# Variants of a minibinder against the Rus Holliday junction resolvase

The binder covered an exposed β-strand of the Rus Holliday junction resolvase, the face of a neighboring helix and a long, proline-rich loop. All structures and effects described here came from a prediction model and may not match real binding.

Target sequence: MTNLRITTAQARKAGLGPRFGVKTKSGKRTTNPDPVPKVPAHLVEGQGFAPMNNELLWCEVLITPPTVNHYWIRGKNKTNRLSKRAIHFIDVMKRFIEPAGYLGRVRVRIEYAPPDAKVRDIDNIVKPCFDALSKAGLILDDSQVDELTVKRLPVFKGGKLVIQVEKLKV

Starting binder, 73 residues: MEREDMSRILEALKKYAEKRGLDVVPMISLMMAKGKDGKERLRVKILFVYPDGDKQVLYLKAEYVDEIIELFK

Predicted starting complex, target first:
Amino acid sequence: MTNLRITTAQARKAGLGPRFGVKTKSGKRTTNPDPVPKVPAHLVEGQGFAPMNNELLWCEVLITPPTVNHYWIRGKNKTNRLSKRAIHFIDVMKRFIEPAGYLGRVRVRIEYAPPDAKVRDIDNIVKPCFDALSKAGLILDDSQVDELTVKRLPVFKGGKLVIQVEKLKV
Amino acid sequence: MEREDMSRILEALKKYAEKRGLDVVPMISLMMAKGKDGKERLRVKILFVYPDGDKQVLYLKAEYVDEIIELFK
Repeated sequence: MTNLRITTAQARKAGLGPRFGVKTKSGKRTTNPDPVPKVPAHLVEGQGFAPMNNELLWCEVLITPPTVNHYWIRGKNKTNRLSKRAIHFIDVMKRFIEPAGYLGRVRVRIEYAPPDAKVRDIDNIVKPCFDALSKAGLILDDSQVDELTVKRLPVFKGGKLVIQVEKLKV
Repeated sequence: MEREDMSRILEALKKYAEKRGLDVVPMISLMMAKGKDGKERLRVKILFVYPDGDKQVLYLKAEYVDEIIELFK
């Protein structure tokens, strides 16, 4: 098996549970095969990875990030906690972003396609994106960001987010 | 071959998930990788994330954009 991803059979052997399978929007689990199609071997990239250029991250994800205004909610005992949308967003991004632990200065570029035409401030999604970078461990702290660009893209149903992080020269 | 091609793949992933009724977040990334032959090449990381946090991931060669799109029809 040249696929870098574990198969359903490998997941069961590793104890990931008998429920490991495909979920549908109805919430019903299926006994059908893994939804990811069988990949011809010549398409599979081998193991081993080391970033070899200034780019720490480039990704495109079909998600609507939370806004800074709805990132926190008031919890009991007058403490703040992350909203459900913020928790979901961070969880998704942590599963995708490699924890490089970069300590130097970075440039961040964010391109955002809102899910609809409602009026929005372009910068409202910046803090959640920076939080995702640090909580995923790509960088340690958002104070490492010296350059930021944010671009609104045309509306895309469901939302779309493009994030690029580059090392800056010393 | 690069960022516009990744958007084409991501659109195919979206349609694939919709056609099958999957409740997932599709994601794509380009990363530089070093092969066994010592040569650097672009690697596509494709990820589906389910609401319960389960995920499925593929690492594919970026040069095969059209074939990757065909996989997800």

The binder's first strand paired with the target backbone from W58 to L62, and its first helix lay over that segment. Its third strand and second helix met the target between P35 and E45. Each round was compared with the best variant so far, called the working design.

## The paired strand and the first helix

Round 1 tested P26V in the first strand, where proline rested against target L62 and shared a backbone hydrogen bond with it. In the model, the mutation neither helped nor hurt binding, and it was not kept. Valine held the hydrogen bond but lost the packing, suggesting that the ring's contact added little.

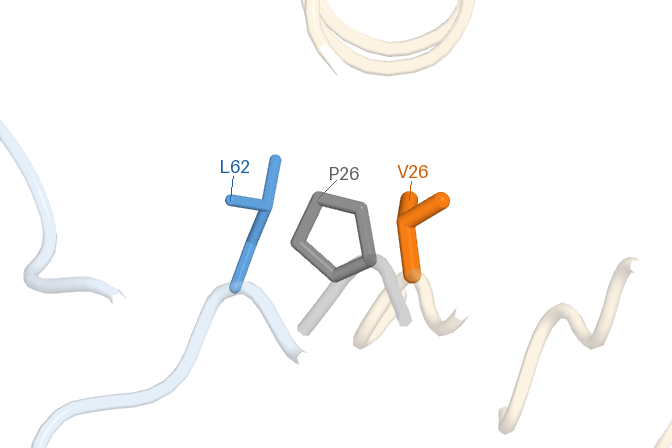
P26V beside target L62, with the old side chain in gray, the new one in orange and the target in blue. Throughout, dashed lines are the polar contacts of just the one model drawn; the text goes by what most predictions agree on, which may be fewer bonds.

Round 2 introduced G21W in a binder loop that had no steady contact with the target. Predicted affinity went down, so glycine stayed. The variant could not be placed reliably, and contacts offered no explanation, though the loop may have needed glycine's flexibility or small size.

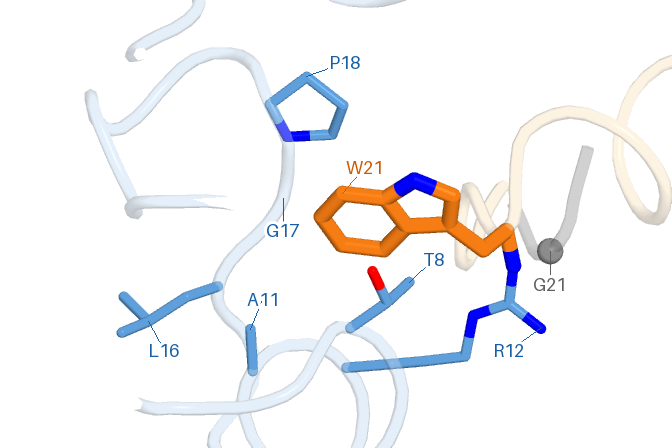
G21W with target residues including A11, R12, L16 and P18.

Round 3 made M27I in the first strand, where methionine touched a hydrophobic patch of target V61, V92 and F96. The effect on predicted binding was favorable, and M27I entered the working design. Isoleucine retained target V61 and F96 but no longer reached V92. Its β-branched side chain favors strands and may have steadied the pairing.

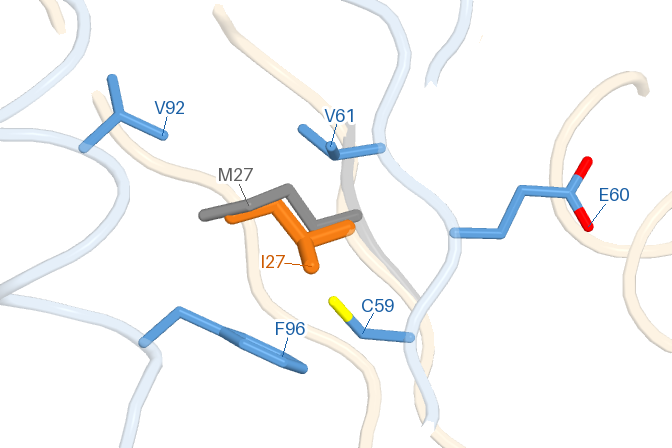
M27I with target V61, V92 and F96.

Round 4 tried L10I in the first helix, where leucine lay against target E60 and L62. The mutation hurt modelled binding badly and was dropped. No dependable pose emerged. Isoleucine is as large as leucine but branches next to the backbone, which may have suited neither the helix nor the surface beneath it.

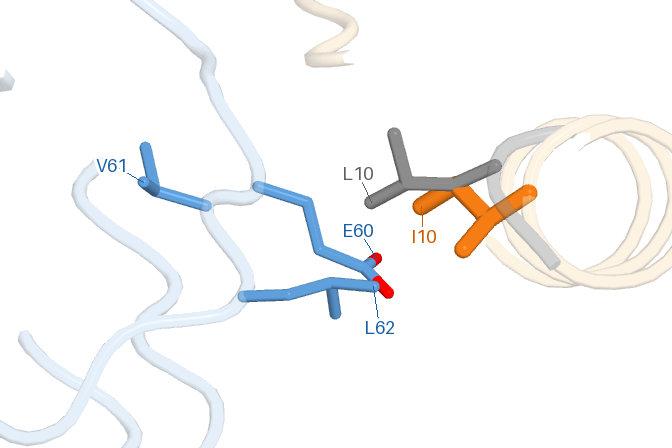
L10I with target E60, V61 and L62.

Round 5 changed the same leucine over target E60 and L62, this time as L10R. Predicted affinity fell steeply, and leucine remained. The binder's placement became uncertain. Although arginine could in principle pair with target E60, fitting a long, charged side chain into this packed site probably cost too much.

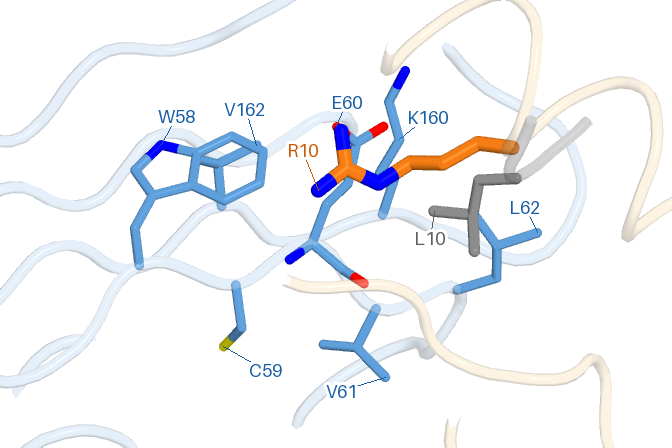
L10R laid onto the earlier design's pose, near target E60, L62 and K160.

## Contacts with the target's long loop and helices

Round 6 tested Q56V in the third strand, where glutamine touched target P35 and V36. The computed effect on binding was strongly detrimental, and the mutation was rejected. The model gave no trustworthy arrangement of the complex. This position beside the target loop may have preferred a polar side chain.

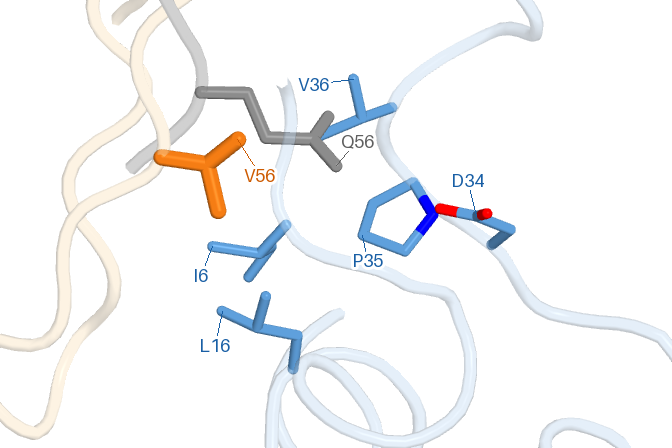
Q56V with target D34, P35 and V36.

Round 7 made V25I in the first strand, where valine contacted target I63 and V92. The mutation was predicted to neither help nor hurt binding, so valine stayed. Isoleucine met the same partners, and its extra carbon apparently added little. Elsewhere, binder M31 lost contact with target P51, and binder K34 lost a backbone hydrogen bond to target A50.

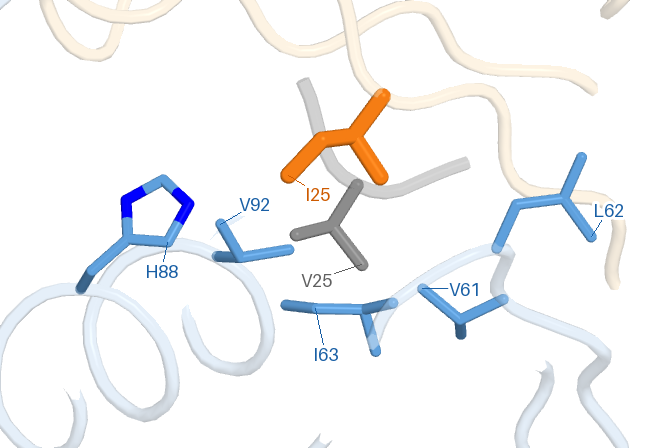
V25I with target I63, H88 and V92.

Round 8 introduced I27K, replacing the isoleucine that sat against target V61 and F96. Predicted affinity dropped sharply, and isoleucine was retained. The lysine variant had no reliable pose. A charged amine on this hydrophobic patch would probably shed water without gaining a partner, a cost that neither methionine nor isoleucine paid.

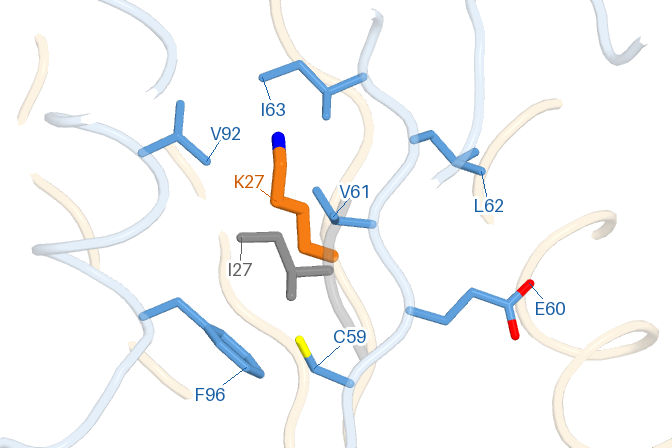
I27K laid onto the earlier design's pose, near target V61, V92 and F96.

Round 9 tried E67T in the second helix, where glutamate hydrogen-bonded to target H42 and touched target L43. The effect on modelled binding was neutral, and the working design was unchanged. Threonine kept the L43 contact without the hydrogen bond, while binder L60 gained a contact with target V44. The bond was probably either minor or offset by that packing.

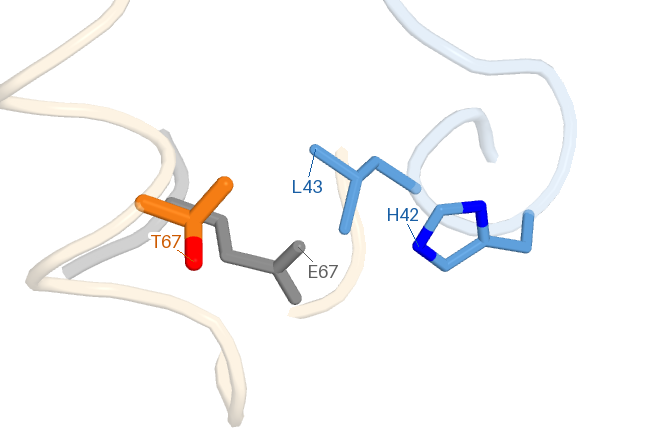
E67T with target H42 and L43.

Round 10 tested L60M in the third strand, where leucine leaned on target L43. The mutation severely hurt predicted binding and was discarded. The binder could not be positioned with confidence. Methionine is also hydrophobic, so the loss may have reflected its longer, more flexible shape.

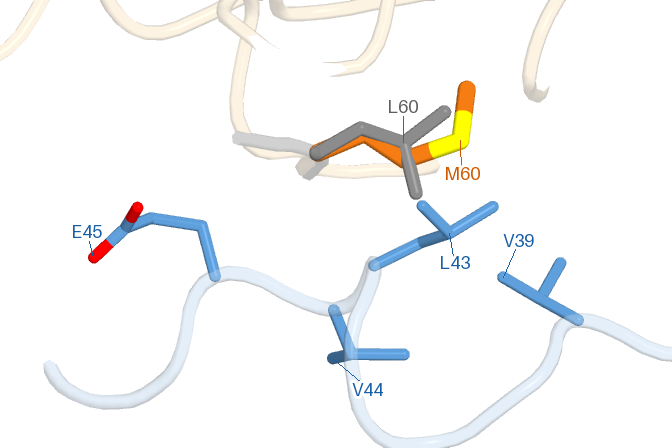
L60M laid onto the earlier design's pose, near target V39, L43 and V44.

## Across the binder's three strands

Round 11 made L30W in the first strand, where leucine lay against target W58. Predicted affinity decreased, and leucine stayed. Tryptophan still touched W58 and shared a backbone hydrogen bond with it, but binder S29 lost its own bond to that backbone. Binder R3 also switched its salt bridge from target E55 to E111. The larger ring may have displaced its neighbors.

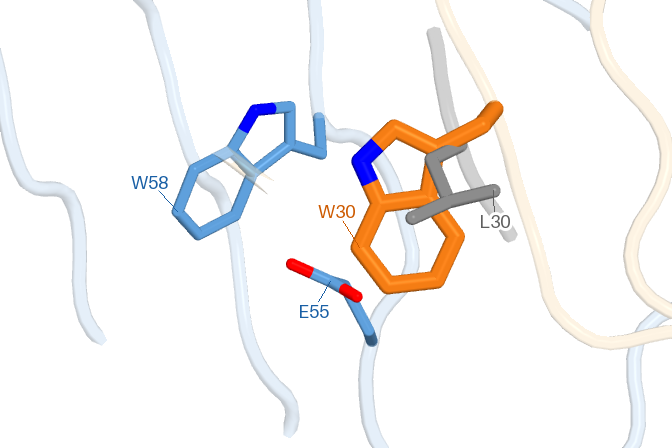
L30W with target E55 and W58.

Round 12 introduced R43A in the second strand, where arginine contacted target E45 and F49 and formed a salt bridge with target E98. The computed effect on binding was favorable, and R43A joined the working design. Alanine kept both packing contacts without the salt bridge. Binder L30 now reached target M52, and binder M31 traded target P51 for F49 and A50. Binder K34 lost its backbone bond to target A50 and its contact with M52. The smaller side chain likely let the target loop settle differently against the sheet.

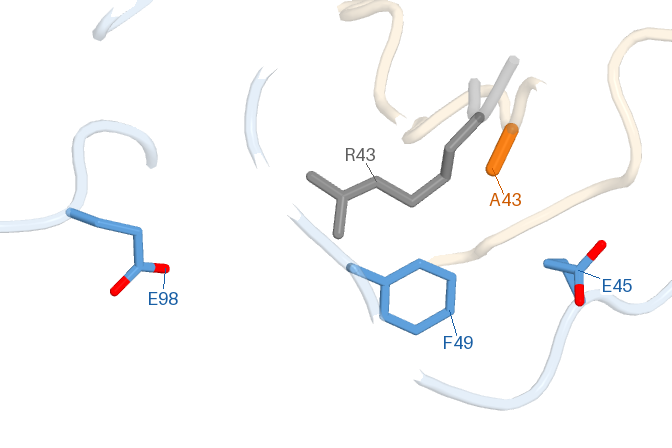
R43A with target E45, F49 and E98.

Round 13 combined L58T and L60I in the third strand, where L58 touched target V36 and V39, and L60 touched target L43. The pair hurt modelled binding, and neither was kept. Threonine only grazed the two valines, whereas isoleucine still met L43. Lost hydrophobic contact at position 58 was a plausible cause, but neither mutation was tested alone.

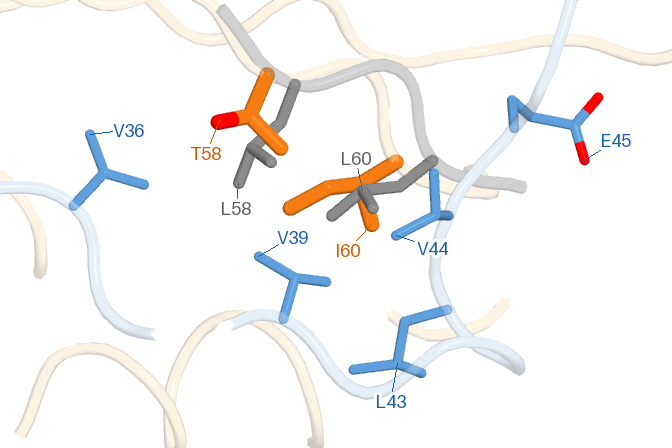
L58T and L60I with target V36, V39 and L43.

Round 14 paired Q56D with K61S in the same strand. Glutamine had hydrogen-bonded to target D34 and touched P35 and V36. Lysine had stretched along target H42 to E45, with hydrogen bonds to the backbones of H42 and L43. Predicted affinity went up, and both mutations were carried forward. Aspartate touched only target V36, while serine kept the backbone bond to target L43 and contact with E45. Binder A33 lost its contact with target E45. These sparser contacts did not explain the gain, and neither mutation could be credited alone.

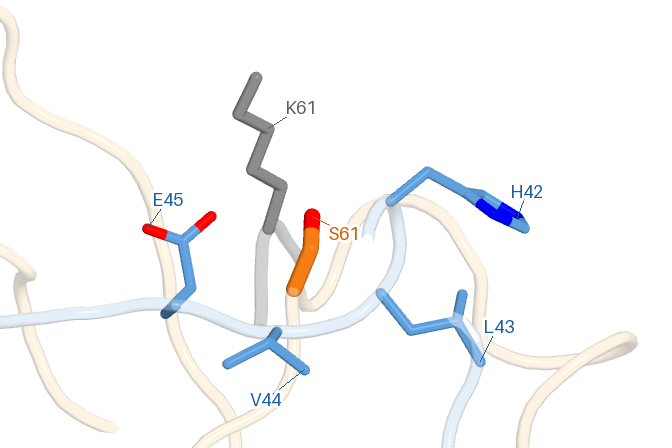
K61S with target H42, L43, V44 and E45.

## The target's strand and the rim of the interface

Round 15 applied L10I to the updated working design, in which leucine still covered target E60 and L62. The effect on predicted binding was again strongly detrimental, and leucine stayed. Once more the complex had no dependable pose, suggesting that the need for leucine's shape persisted despite changes elsewhere.

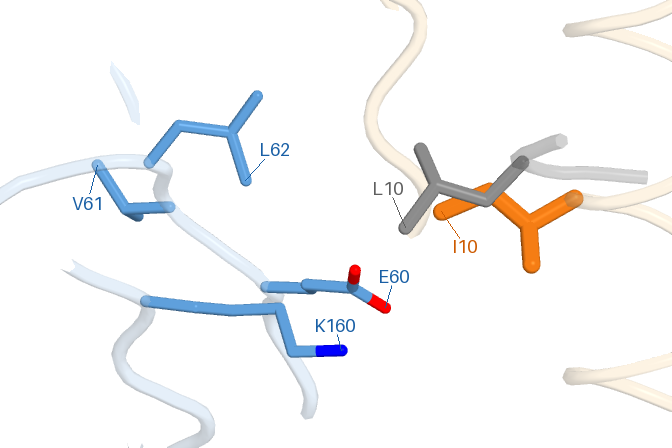
L10I with target E60, V61, L62 and K160.

Round 16 tested S29M in the first strand, where serine hydrogen-bonded to the backbone of target W58 and touched C59 and F96. The mutation helped computed binding and was adopted. Methionine gave up the hydrogen bond but kept both contacts, probably filling this nonpolar site more fully. Binder A33 regained target E45, while binder V49 and Y50 lost target V92 and P35, respectively.

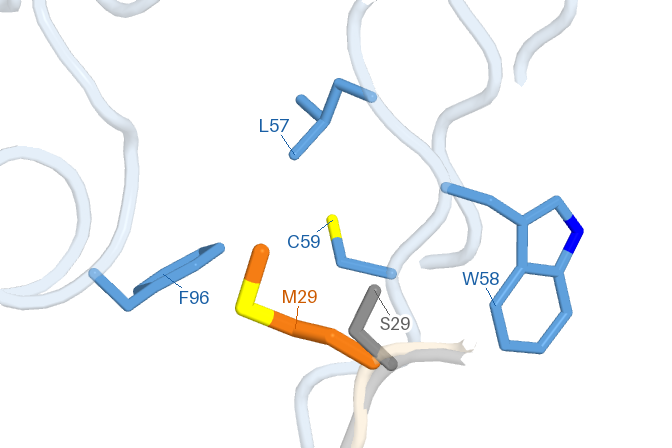
S29M with target W58, C59 and F96.

Round 17 made D52E in a binder loop, where aspartate had no consistent target partner. Predicted affinity stayed about the same, and aspartate was retained. Glutamate formed a salt bridge with target R29. Binder G21 gained a backbone bond to target K25, binder D23 met target T24 and K25, and binder L60 lost target V39. The added contacts may have been too exposed or mobile to matter.

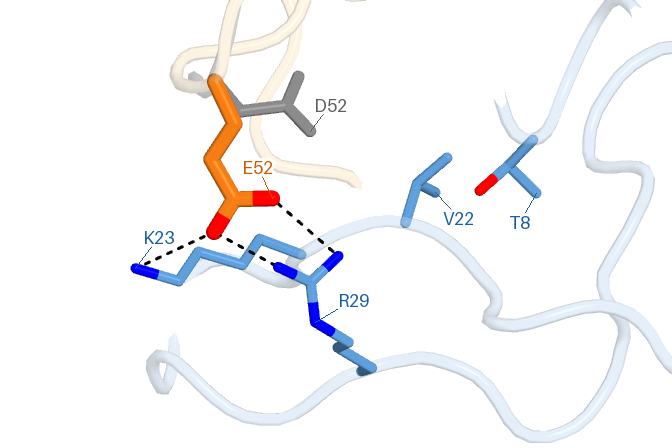
D52E with target V22, K23 and R29.

## The interface as a whole

The highest-ranked variant carried M27I, S29M, R43A, Q56D and K61S. Its predicted binding was far better than that of the starting binder, and its interface was modelled with confidence.

Final binder: MEREDMSRILEALKKYAEKRGLDVVPIIMLMMAKGKDGKERLAVKILFVYPDGDKDVLYLSAEYVDEIIELFK

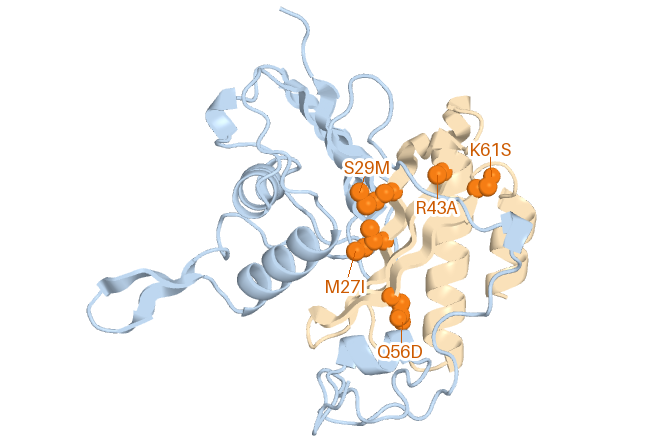
The final complex, with the target in pale blue, the binder in pale orange and side chains that differ from the start as orange spheres.

The predictions favored a binder strand paired with target W58, E60 and L62, carrying hydrophobic side chains toward target C59, V61 and F96: isoleucine at binder position 27 and methionine at 29. They preferred leucine at binder positions 10 and 30, over the target strand, and at 58 and 60, against target V39 and L43. A small residue suited binder position 43 beside target F49, and aspartate at 56 with serine at 61 was favored as a pair.

In the binder, the predictions argued against positive charge at 10 or 27, tryptophan at 21 or 30, and valine at 56. Even the conservative L10I and L60M were strongly disfavored. Overall, they rewarded backbone pairing and closely fitted nonpolar side chains more than additional salt bridges or side-chain hydrogen bonds.